The target is an HTH merR-type domain-containing protein from Lactobacillaceae, possibly a single domain of it.

Target sequence: MAYSIGQVAEKTGLSSYTLRYYDKEGLMPFVHRGNGGRREFTENDMDFVDLISCLKETGMSLKEIRDFVKYVNGRQYYFGRTISYV

Starting nanobody, numbered sequentially along the chain: QVQLQESGGGLVQAGGSLRLSCAASGTTQRFFRMGWYRQAPGKERELVAGIIVEIFILYADSVKSRFTISRDNAKNTVYLQMNSLKPEDTAVYYCAAIAYDGRYKLYWGQGTQVTVSS

Folding the sequences together gives this model.
Amino acid sequence: MAYSIGQVAEKTGLSSYTLRYYDKEGLMPFVHRGNGGRREFTENDMDFVDLISCLKETGMSLKEIRDFVKYVNGRQYYFGRTISYV
Amino acid sequence: QVQLQESGGGLVQAGGSLRLSCAASGTTQRFFRMGWYRQAPGKERELVAGIIVEIFILYADSVKSRFTISRDNAKNTVYLQMNSLKPEDTAVYYCAAIAYDGRYKLYWGQGTQVTVSS
């Protein structure tokens, strides 16, 4: 199932502006774009958005969060229902 | 319901050591991130040390080489070994954890006082 950015905003409680900001800052490189260039969020992507928000609340800098995202994206680690340990 | 309980705080002289423990309970088996934060009087809460998925560890610059974070997944417990303590390390230390319970959520402990006398 795929969600629009507006649907993700509604479900996560984040503003669409915040989600676009996360995208602009390179925090969501894993989100696919469908035909017409629209972002298509999966359930796992929404869990990851929640995780990013938690990391920001704990005081991680944007740079630190980007480093983390690049690390897990390149190594196929992430947490939640789709996280696997290697 | 997830609960975090800190222990190990107290009064110590400068140059001394303390080991803080944070035990987690409340049915969540896997914590994505556990970490330590501190808040001194009149200051904002700041990250001291954090561990994410056992392989992504962060330290504040002011505590590098003196503090070590570690984790015992079997006990759902995170530790902070604090060596070479300085008066500026005096603060309330908070444990925090990010856990998945239908969604990722951030949980905080109640805090434990660490006081470093000169």
């Amino acid at each position: 199932m795929a969600y629009s950015i507006g649907q993700v905003a509604e479900k996560t409680g984040l503003s669409s502006y915040t989600l676009r900001y996360y995208d602009k800052e390179g925090l969501m490189p894993f989100v696919h774009r469908g035909n017409g260039g629209r972002r298509e969020f999966t359930e796992n992507d929404m869990d990851f958005v929640d995780l990013i928000s938690c990391l920001k609340e704990t005081g991680m800098s944007l740079k630190e969060i980007r480093d983390f995202v690049k690390y897990v994206n390149g190594r196929q680690y992430y947490f939640g229902r789709t996280i696997s340990y290697v | 319901q997830v609960q975090l309980q800190e222990s190990g705080g107290g009064l110590v002289q400068a140059g001394g050591s303390l080991r803080l423990s944070c035990a987690a309970s409340g049915t969540t088996q896997r914590f994505f991130r556990m970490g330590w934060y501190r808040q001194a009087p009149g200051k904002e809460r700041e990250l001291v040390a954090g561990i994410i998925v056992e392989i992504f560890i962060l330290y504040a610059d002011s505590v590098k080489s003196r503090f070590t974070i570690s984790r015992d997944n079997a006990k759902n417990t995170v530790y902070l070994q604090m060596n070479s303590l300085k008066p500026e390390d005096t603060a309330v230390y908070y444990c925090a954890a990010i856990a998945y319970d239908g969604r990722y959520k951030l949980y905080w402990g109640q805090g434990t006082q660490v006081t470093v006398s000169s």

All structures and binding effects here are predictions from evaluating computer-built interfaces, not measurements.

The first variant changes Y to F at position 100 and Y to H at position 104, both in the binder's CDR3. Y100 hydrogen-bonds to target D47, and Y104 lies against target D47, D50 and L51. The variant underperforms the starting design in silico and yields no reliable binding geometry. Phenylalanine lacks the hydrogen-bonding hydroxyl and histidine offers less nonpolar surface, so either could be responsible.

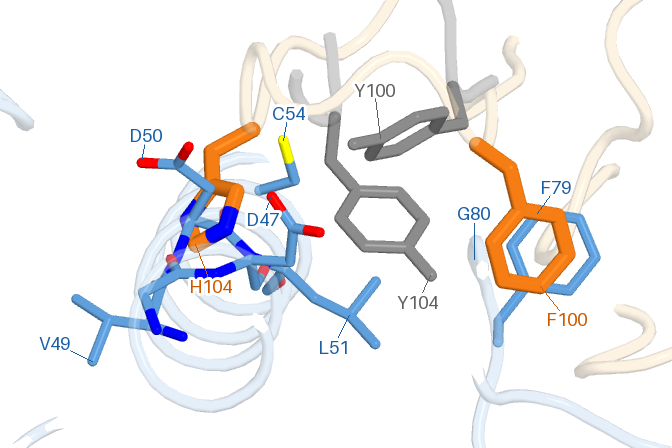
Y100F and Y104H overlaid on the earlier pose near target D47, D50 and L51, with old side chains gray, new ones orange and target residues blue. Dashes in these pictures mark polar contacts in a single prediction; a bond that most other predictions lack is treated as absent in the text.

Again from the starting design, I becomes K at position 55 in CDR2 and Y becomes L at position 104. I55 rests against target Y71 and Y77, and Y104 against target D47, D50 and L51. The predicted effect is positive, making this the best design so far. The binder shifts: K55 only grazes target Y71, L104 meets target L51 and F79, and binder I52 reaches target L55. Leucine may fit its nonpolar neighbors better, although the two substitutions cannot be separated.

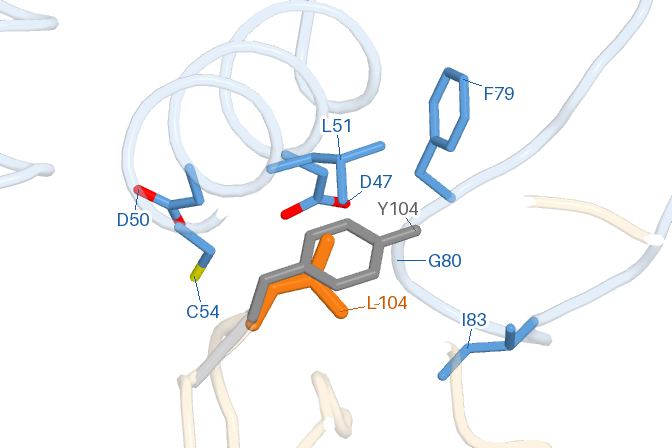
Y104L with target D47, D50, L51 and F79.

The next variant changes F to M at position 31 in CDR1 and R to Y at position 103 in CDR3. F31 has no stable contact, whereas R103 forms a salt bridge with target D50 and a hydrogen bond to the backbone of target T12. It underperforms by a wide margin in silico, with no dependable placement on the target. Losing the charge that pairs with D50 is the likelier cause.

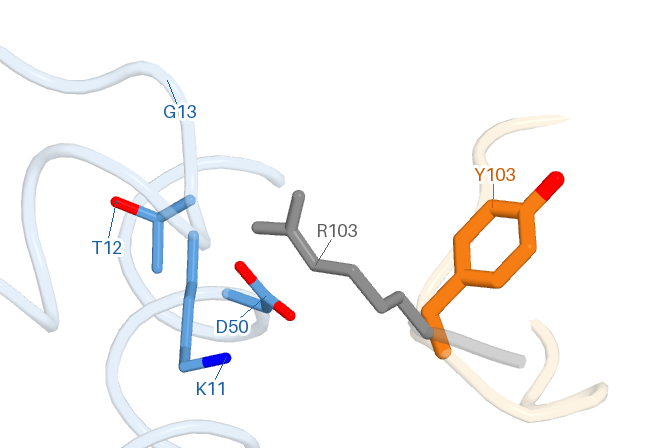
R103Y with target K11, T12 and D50.

In CDR2, I is replaced by L at position 52 and E by Y at position 54. I52 sits against target L55, M60 and F68, while E54 just brushes target Y85. The predicted effect is strongly negative, and the pose is uncertain. The hydrophobic patch may depend on the particular branching of isoleucine, though the added ring at 54 could also interfere.

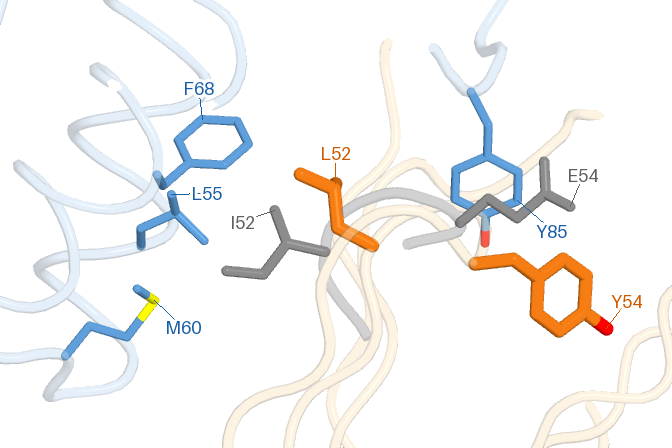
I52L and E54Y overlaid on the earlier pose, with target L55, M60, F68 and Y85.

A single substitution follows, I to Y at position 98 in CDR3, where the isoleucine nestles against target L51, C54 and L55. This variant greatly underperforms in silico. No trustworthy complex emerges, which suggests that this nonpolar helix face has room for a compact aliphatic side chain but not for a long ring with a polar tip.

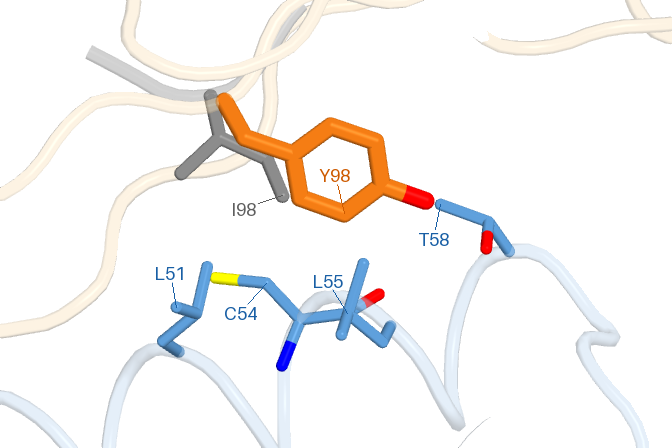
I98Y overlaid on the earlier pose, with target L51, C54, L55 and T58.

CDR1 then receives F to D at position 32. In the best design so far, F32 has no lasting contact with the target. The variant outperforms that design in silico and replaces it. D32 makes no lasting contact either, but neighboring R33 now lies against target F79 and hydrogen-bonds to its backbone. The benefit appears indirect, perhaps because removing an unused ring lets the loop settle closer.

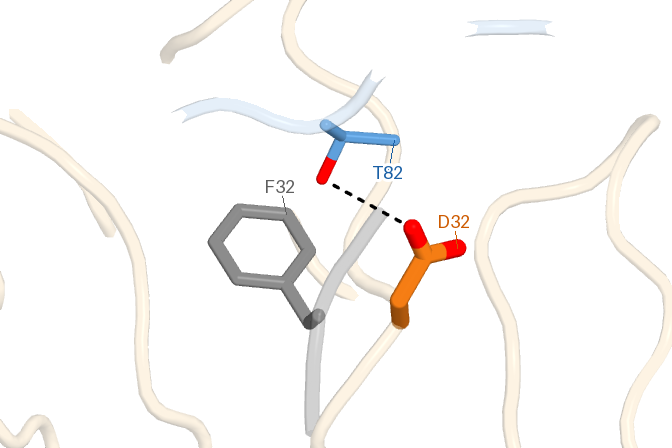
F32D with target T82.

Two CDR2 substitutions come next, V to I at position 53 and F to Y at position 56. V53 contacts target F68, Y71 and Y77, and F56 contacts target D67, F68 and Y71. The predicted effect is neutral, so neither is kept. I53 retains the same partners, and Y56 gains a hydrogen bond to the backbone of target F68, but binder R33 loses its bond to target F79. These changes may cancel out.

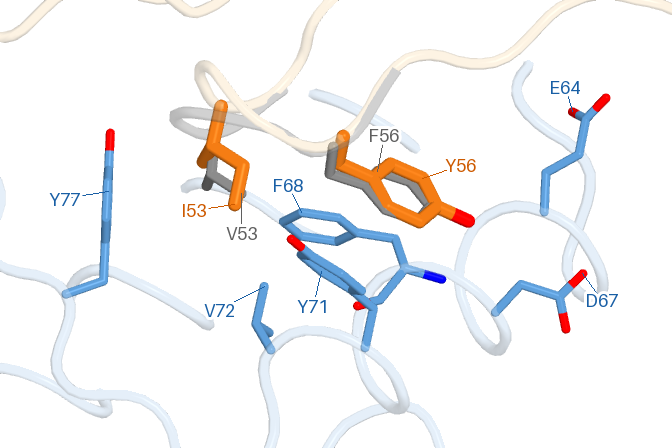
V53I and F56Y with target D67, F68, Y71 and Y77.

Another variant combines R to G at position 30 in CDR1, F to D at position 56 and Y to N at position 100. R30 skims target T82, I83 and S84, F56 lies against target D67, F68 and Y71, and Y100 touches target R81. In silico, it underperforms severely. The binder moves, D56 holds only a hydrogen bond to target Y71, N100 disengages, and framework Y37 loses its bond to target T58. Small polar residues probably cannot replace the surface that the rings covered.

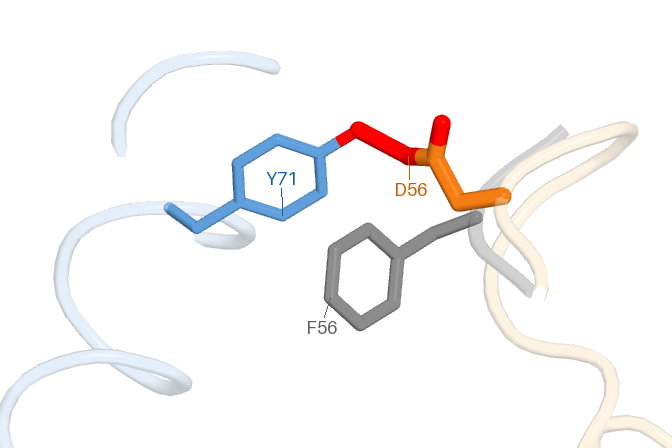
F56D with target Y71, the earlier binder overlaid on the new pose.

The following variant makes D to R at position 32, R to L at position 103 and L to R at position 104. D32 has no persistent partner, R103 binds target T12 and D50, and L104 touches target D50 and L51. The predicted effect is large and negative, with no well-defined pose. Moving the arginine along by one residue plausibly both breaks the salt bridge and puts a charge against nonpolar L51. The charge reversal at 32 may also contribute.

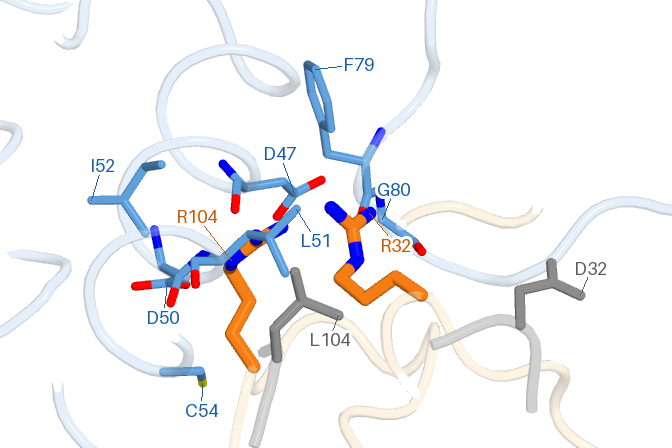
L104R and D32R overlaid on the earlier pose, with target D47, D50, L51 and F79.

Next, I becomes W at position 52, E becomes F at position 54 and R becomes Q at position 103. I52 contacts target L55, M60 and F68, E54 grazes target Y77, and R103 pairs with target D50. The variant underperforms heavily in silico and cannot be placed reliably. Tryptophan may overfill the hydrophobic site and glutamine cannot form a salt bridge, but no single cause is established.

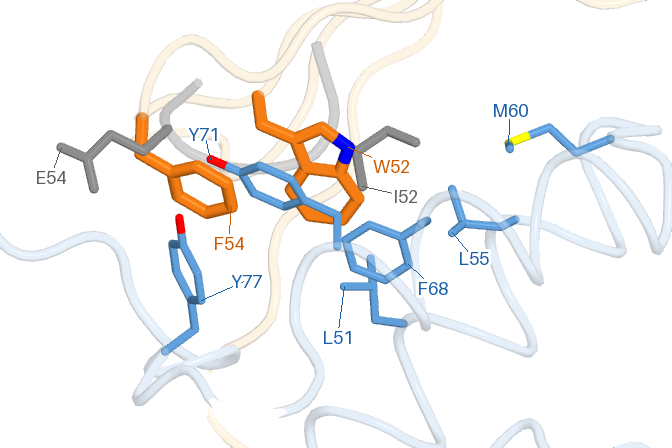
I52W and E54F overlaid on the earlier pose, with target L55, M60, F68 and Y77.

V to I at position 53 and F to Y at position 56 return, now with R to S at position 33 in CDR1. R33 touches target L51 and F79 and bonds to the F79 backbone, while V53 and F56 share target F68 and Y71. The predicted effect is positive, and all three are carried forward. S33 only brushes target L51, I53 reaches target F79, and D32 now contacts target Y77 and F79, hydrogen-bonding to Y77. Because the CDR2 pair alone is neutral, serine makes the difference in this combination, probably by freeing room for the target's aromatic loop.

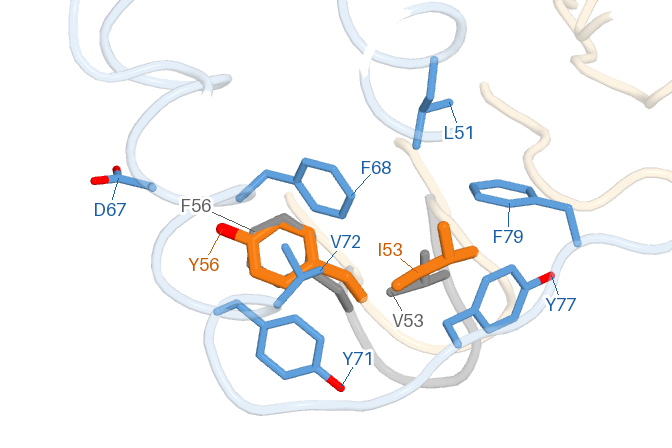
V53I and F56Y with target F68, Y71, Y77 and F79.

The next substitutions are D to Y at position 32, Y to I at position 56 and Y to W at position 100. D32 engages target Y77 and F79, Y56 covers target F68 and Y71, and Y100 touches target G80 and R81. This combination underperforms the best design so far in silico. Y32 exchanges the bond to target Y77 for one to the backbone of target G80, I56 retains only target F68, and W100 meets target D47 and R81. The new contacts apparently do not offset those lost around the target's tyrosines.

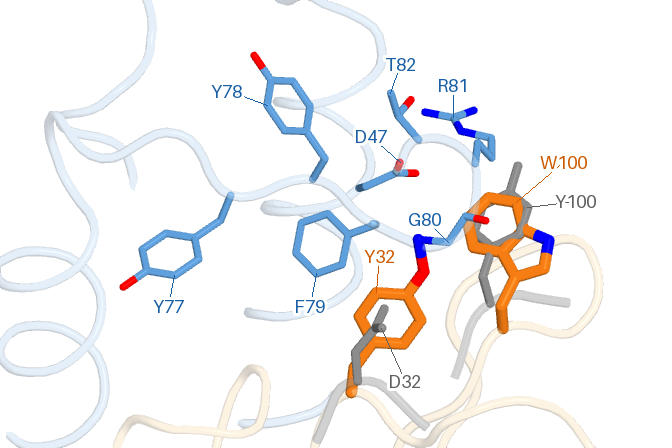
D32Y and Y100W with target D47, Y77, F79, G80 and R81.

A further variant changes I to Q at position 53 and L to N at position 104. I53 sits among target F68, Y77 and F79, and L104 against target D47, D50, L51 and F79. The predicted effect is sharply negative, and the binding geometry is unresolved. Both substitutions put polar amides against hydrophobic side chains, where they would likely give up water without finding good hydrogen-bond partners.

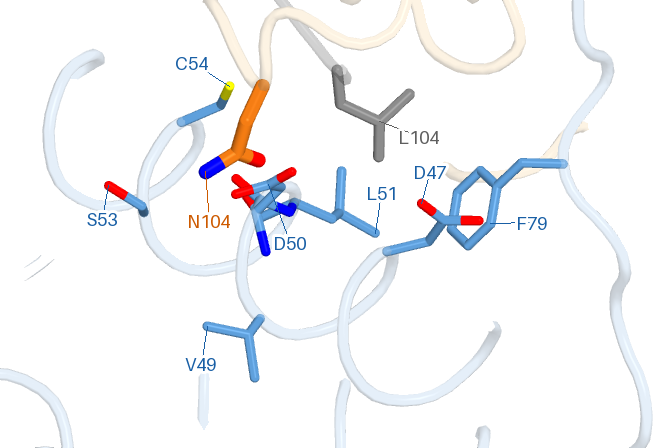
L104N overlaid on the earlier pose, with target D47, D50, L51 and F79.

F then becomes I at position 31 in CDR1, and D becomes R at position 101 in CDR3. Neither original residue touches the target consistently. The variant outperforms in silico and becomes the best design so far. The new side chains also stay out of contact, but binder R30 gains a hydrogen bond to the backbone of target Y78, and I98 regains contact with target L55. An effect on loop shape or charge is possible, though the contacts do not show how it arises.

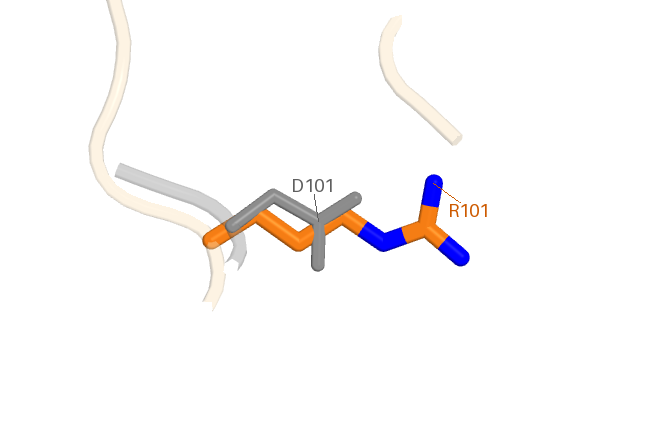
D101R, with no target residue close enough to be drawn.

In CDR3, K is changed to Y at position 105, where the lysine only skims target C54. The predicted effect is negligible, and lysine stays. Tyrosine makes the same marginal contact, suggesting that this side chain contributes little to the interface.

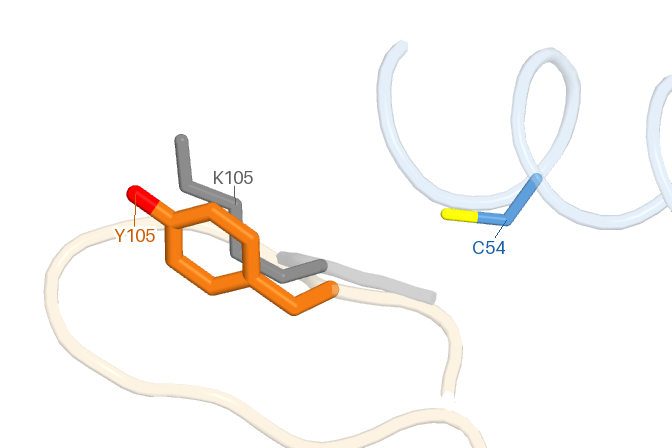
K105Y with target C54.

Another combination is D to Y at position 32, Y to V at position 56 and L to W at position 104. D32 bonds to target Y77, Y56 spans target F68 and Y71, and L104 contacts target D47, D50, L51 and F79. It underperforms substantially in silico. The pose shifts, Y32 has no steady partner, V56 retains only target Y71, and both W104 and I53 lose target F79. The bulky tryptophan may displace the binder from the target's loop, although the other substitutions also shed contacts.

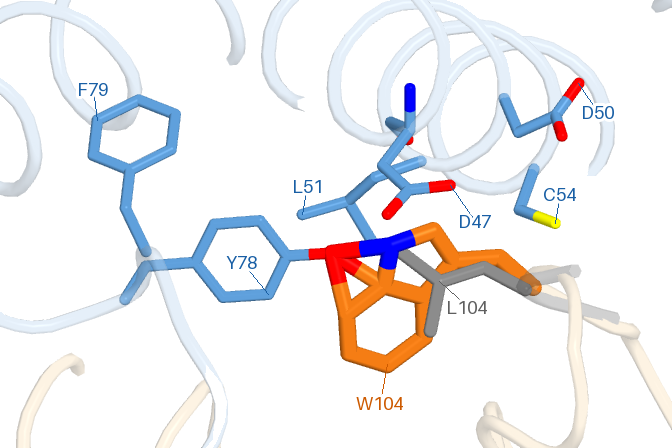
L104W with target D47, D50, L51 and F79.

In CDR2, L is replaced by I at position 58, which rests against target E64. Performance in silico is essentially unchanged, so leucine is retained. Isoleucine touches the same glutamate, and the branching of the side chain seems unimportant here.

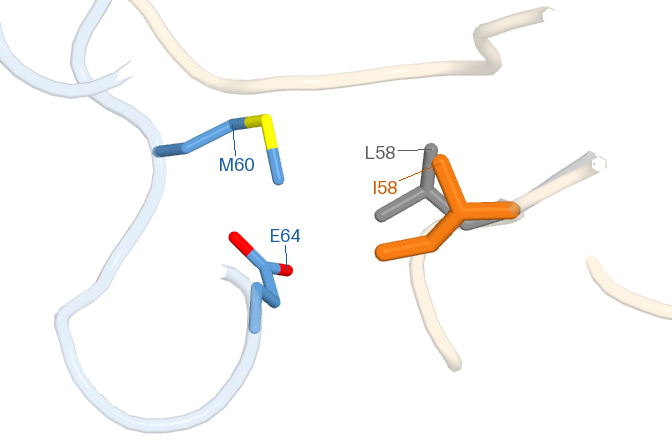
L58I with target M60 and E64.

The next variant carries R to Y at position 30, Y to S at position 56 and L to P at position 104. R30 bonds to the backbone of target Y78, Y56 covers target F68 and Y71, and L104 reaches target D47, D50, L51 and F79. The predicted effect is strongly negative. Y30 makes no stable contact, S56 keeps only target Y71, P104 keeps only target D50, and D32 loses target Y77. The shorter side chains probably leave hydrophobic surface uncovered, and proline may also distort CDR3.

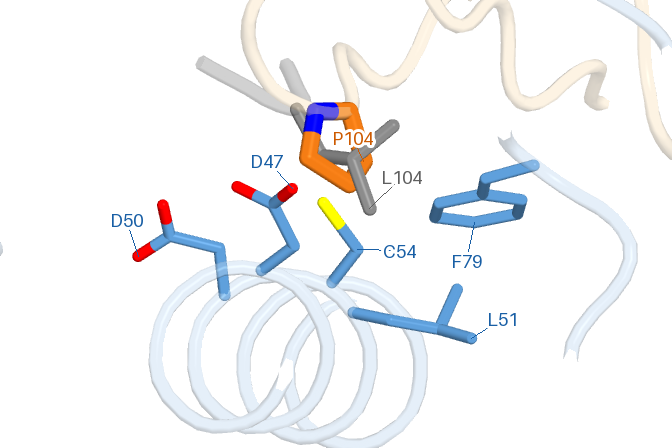
L104P with target D47, D50, L51 and F79.

In CDR2, K becomes N at position 55 and Y becomes L at position 56. K55 grazes target Y71, and Y56 lies against target F68 and Y71. The variant underperforms in silico. N55 brushes target Y77 and L56 keeps the tyrosine's partners, but R30 loses its bond to target Y78 and D32 loosens from target Y77 and F79. Leucine may support this region less well than a ring, though the asparagine could share the blame.

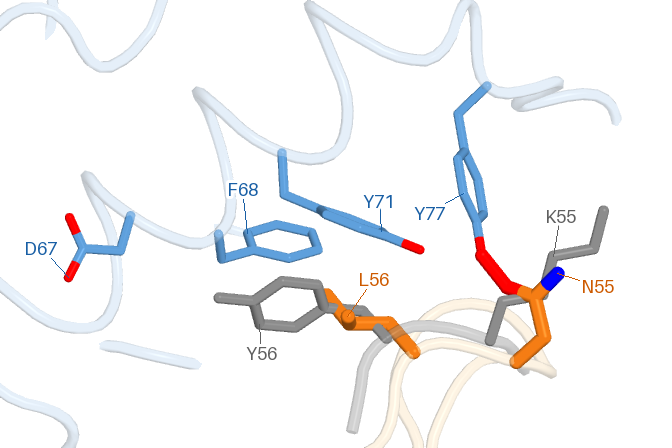
Y56L and K55N with target D67, F68, Y71 and Y77.

The best design overall is the variant that introduces I31 and R101, on top of D32, S33, I53, K55, Y56 and L104. It far outperforms the starting nanobody in silico, and its interface is predicted with confidence.

Final sequence: QVQLQESGGGLVQAGGSLRLSCAASGTTQRIDSMGWYRQAPGKERELVAGIIIEKYILYADSVKSRFTISRDNAKNTVYLQMNSLKPEDTAVYYCAAIAYRGRLKLYWGQGTQVTVSS

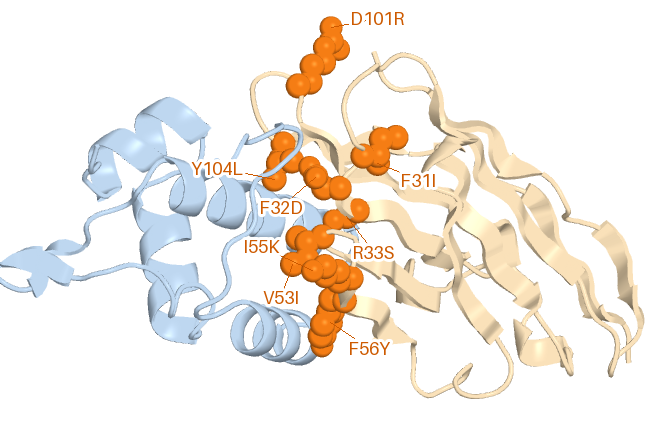
The whole final complex, with the target pale blue, the binder pale orange and the side chains that differ from the start as orange spheres.

The predictions favor compact aliphatic side chains over the target's hydrophobic surface. Binder I98 covers target L51, C54 and L55, I52 covers target L51, L55, M60 and F68, I53 lies among target F68, Y77 and F79, and L104 meets target L51 and F79. An aromatic residue at binder position 56, phenylalanine or tyrosine, suits target F68 and Y71.

Polar contacts surround this core. Binder R103 pairs with target D50, D32 bonds to target Y77, R30 to the backbone of target Y78, and Y100 to target R81, while framework Y37 and R45 bond to target T58. A small serine at binder position 33 is favored alongside I53 and Y56, whereas positions 58 and 105 tolerate the substitutions tried.

The predictions argue against tyrosine at binder position 98, reshaping I52, polar residues at 53 or 104, tryptophan or proline at 104, losing the ring at 56, and removing the arginine at 103. Only the first of these is tested alone, so the others remain inferences from combined substitutions.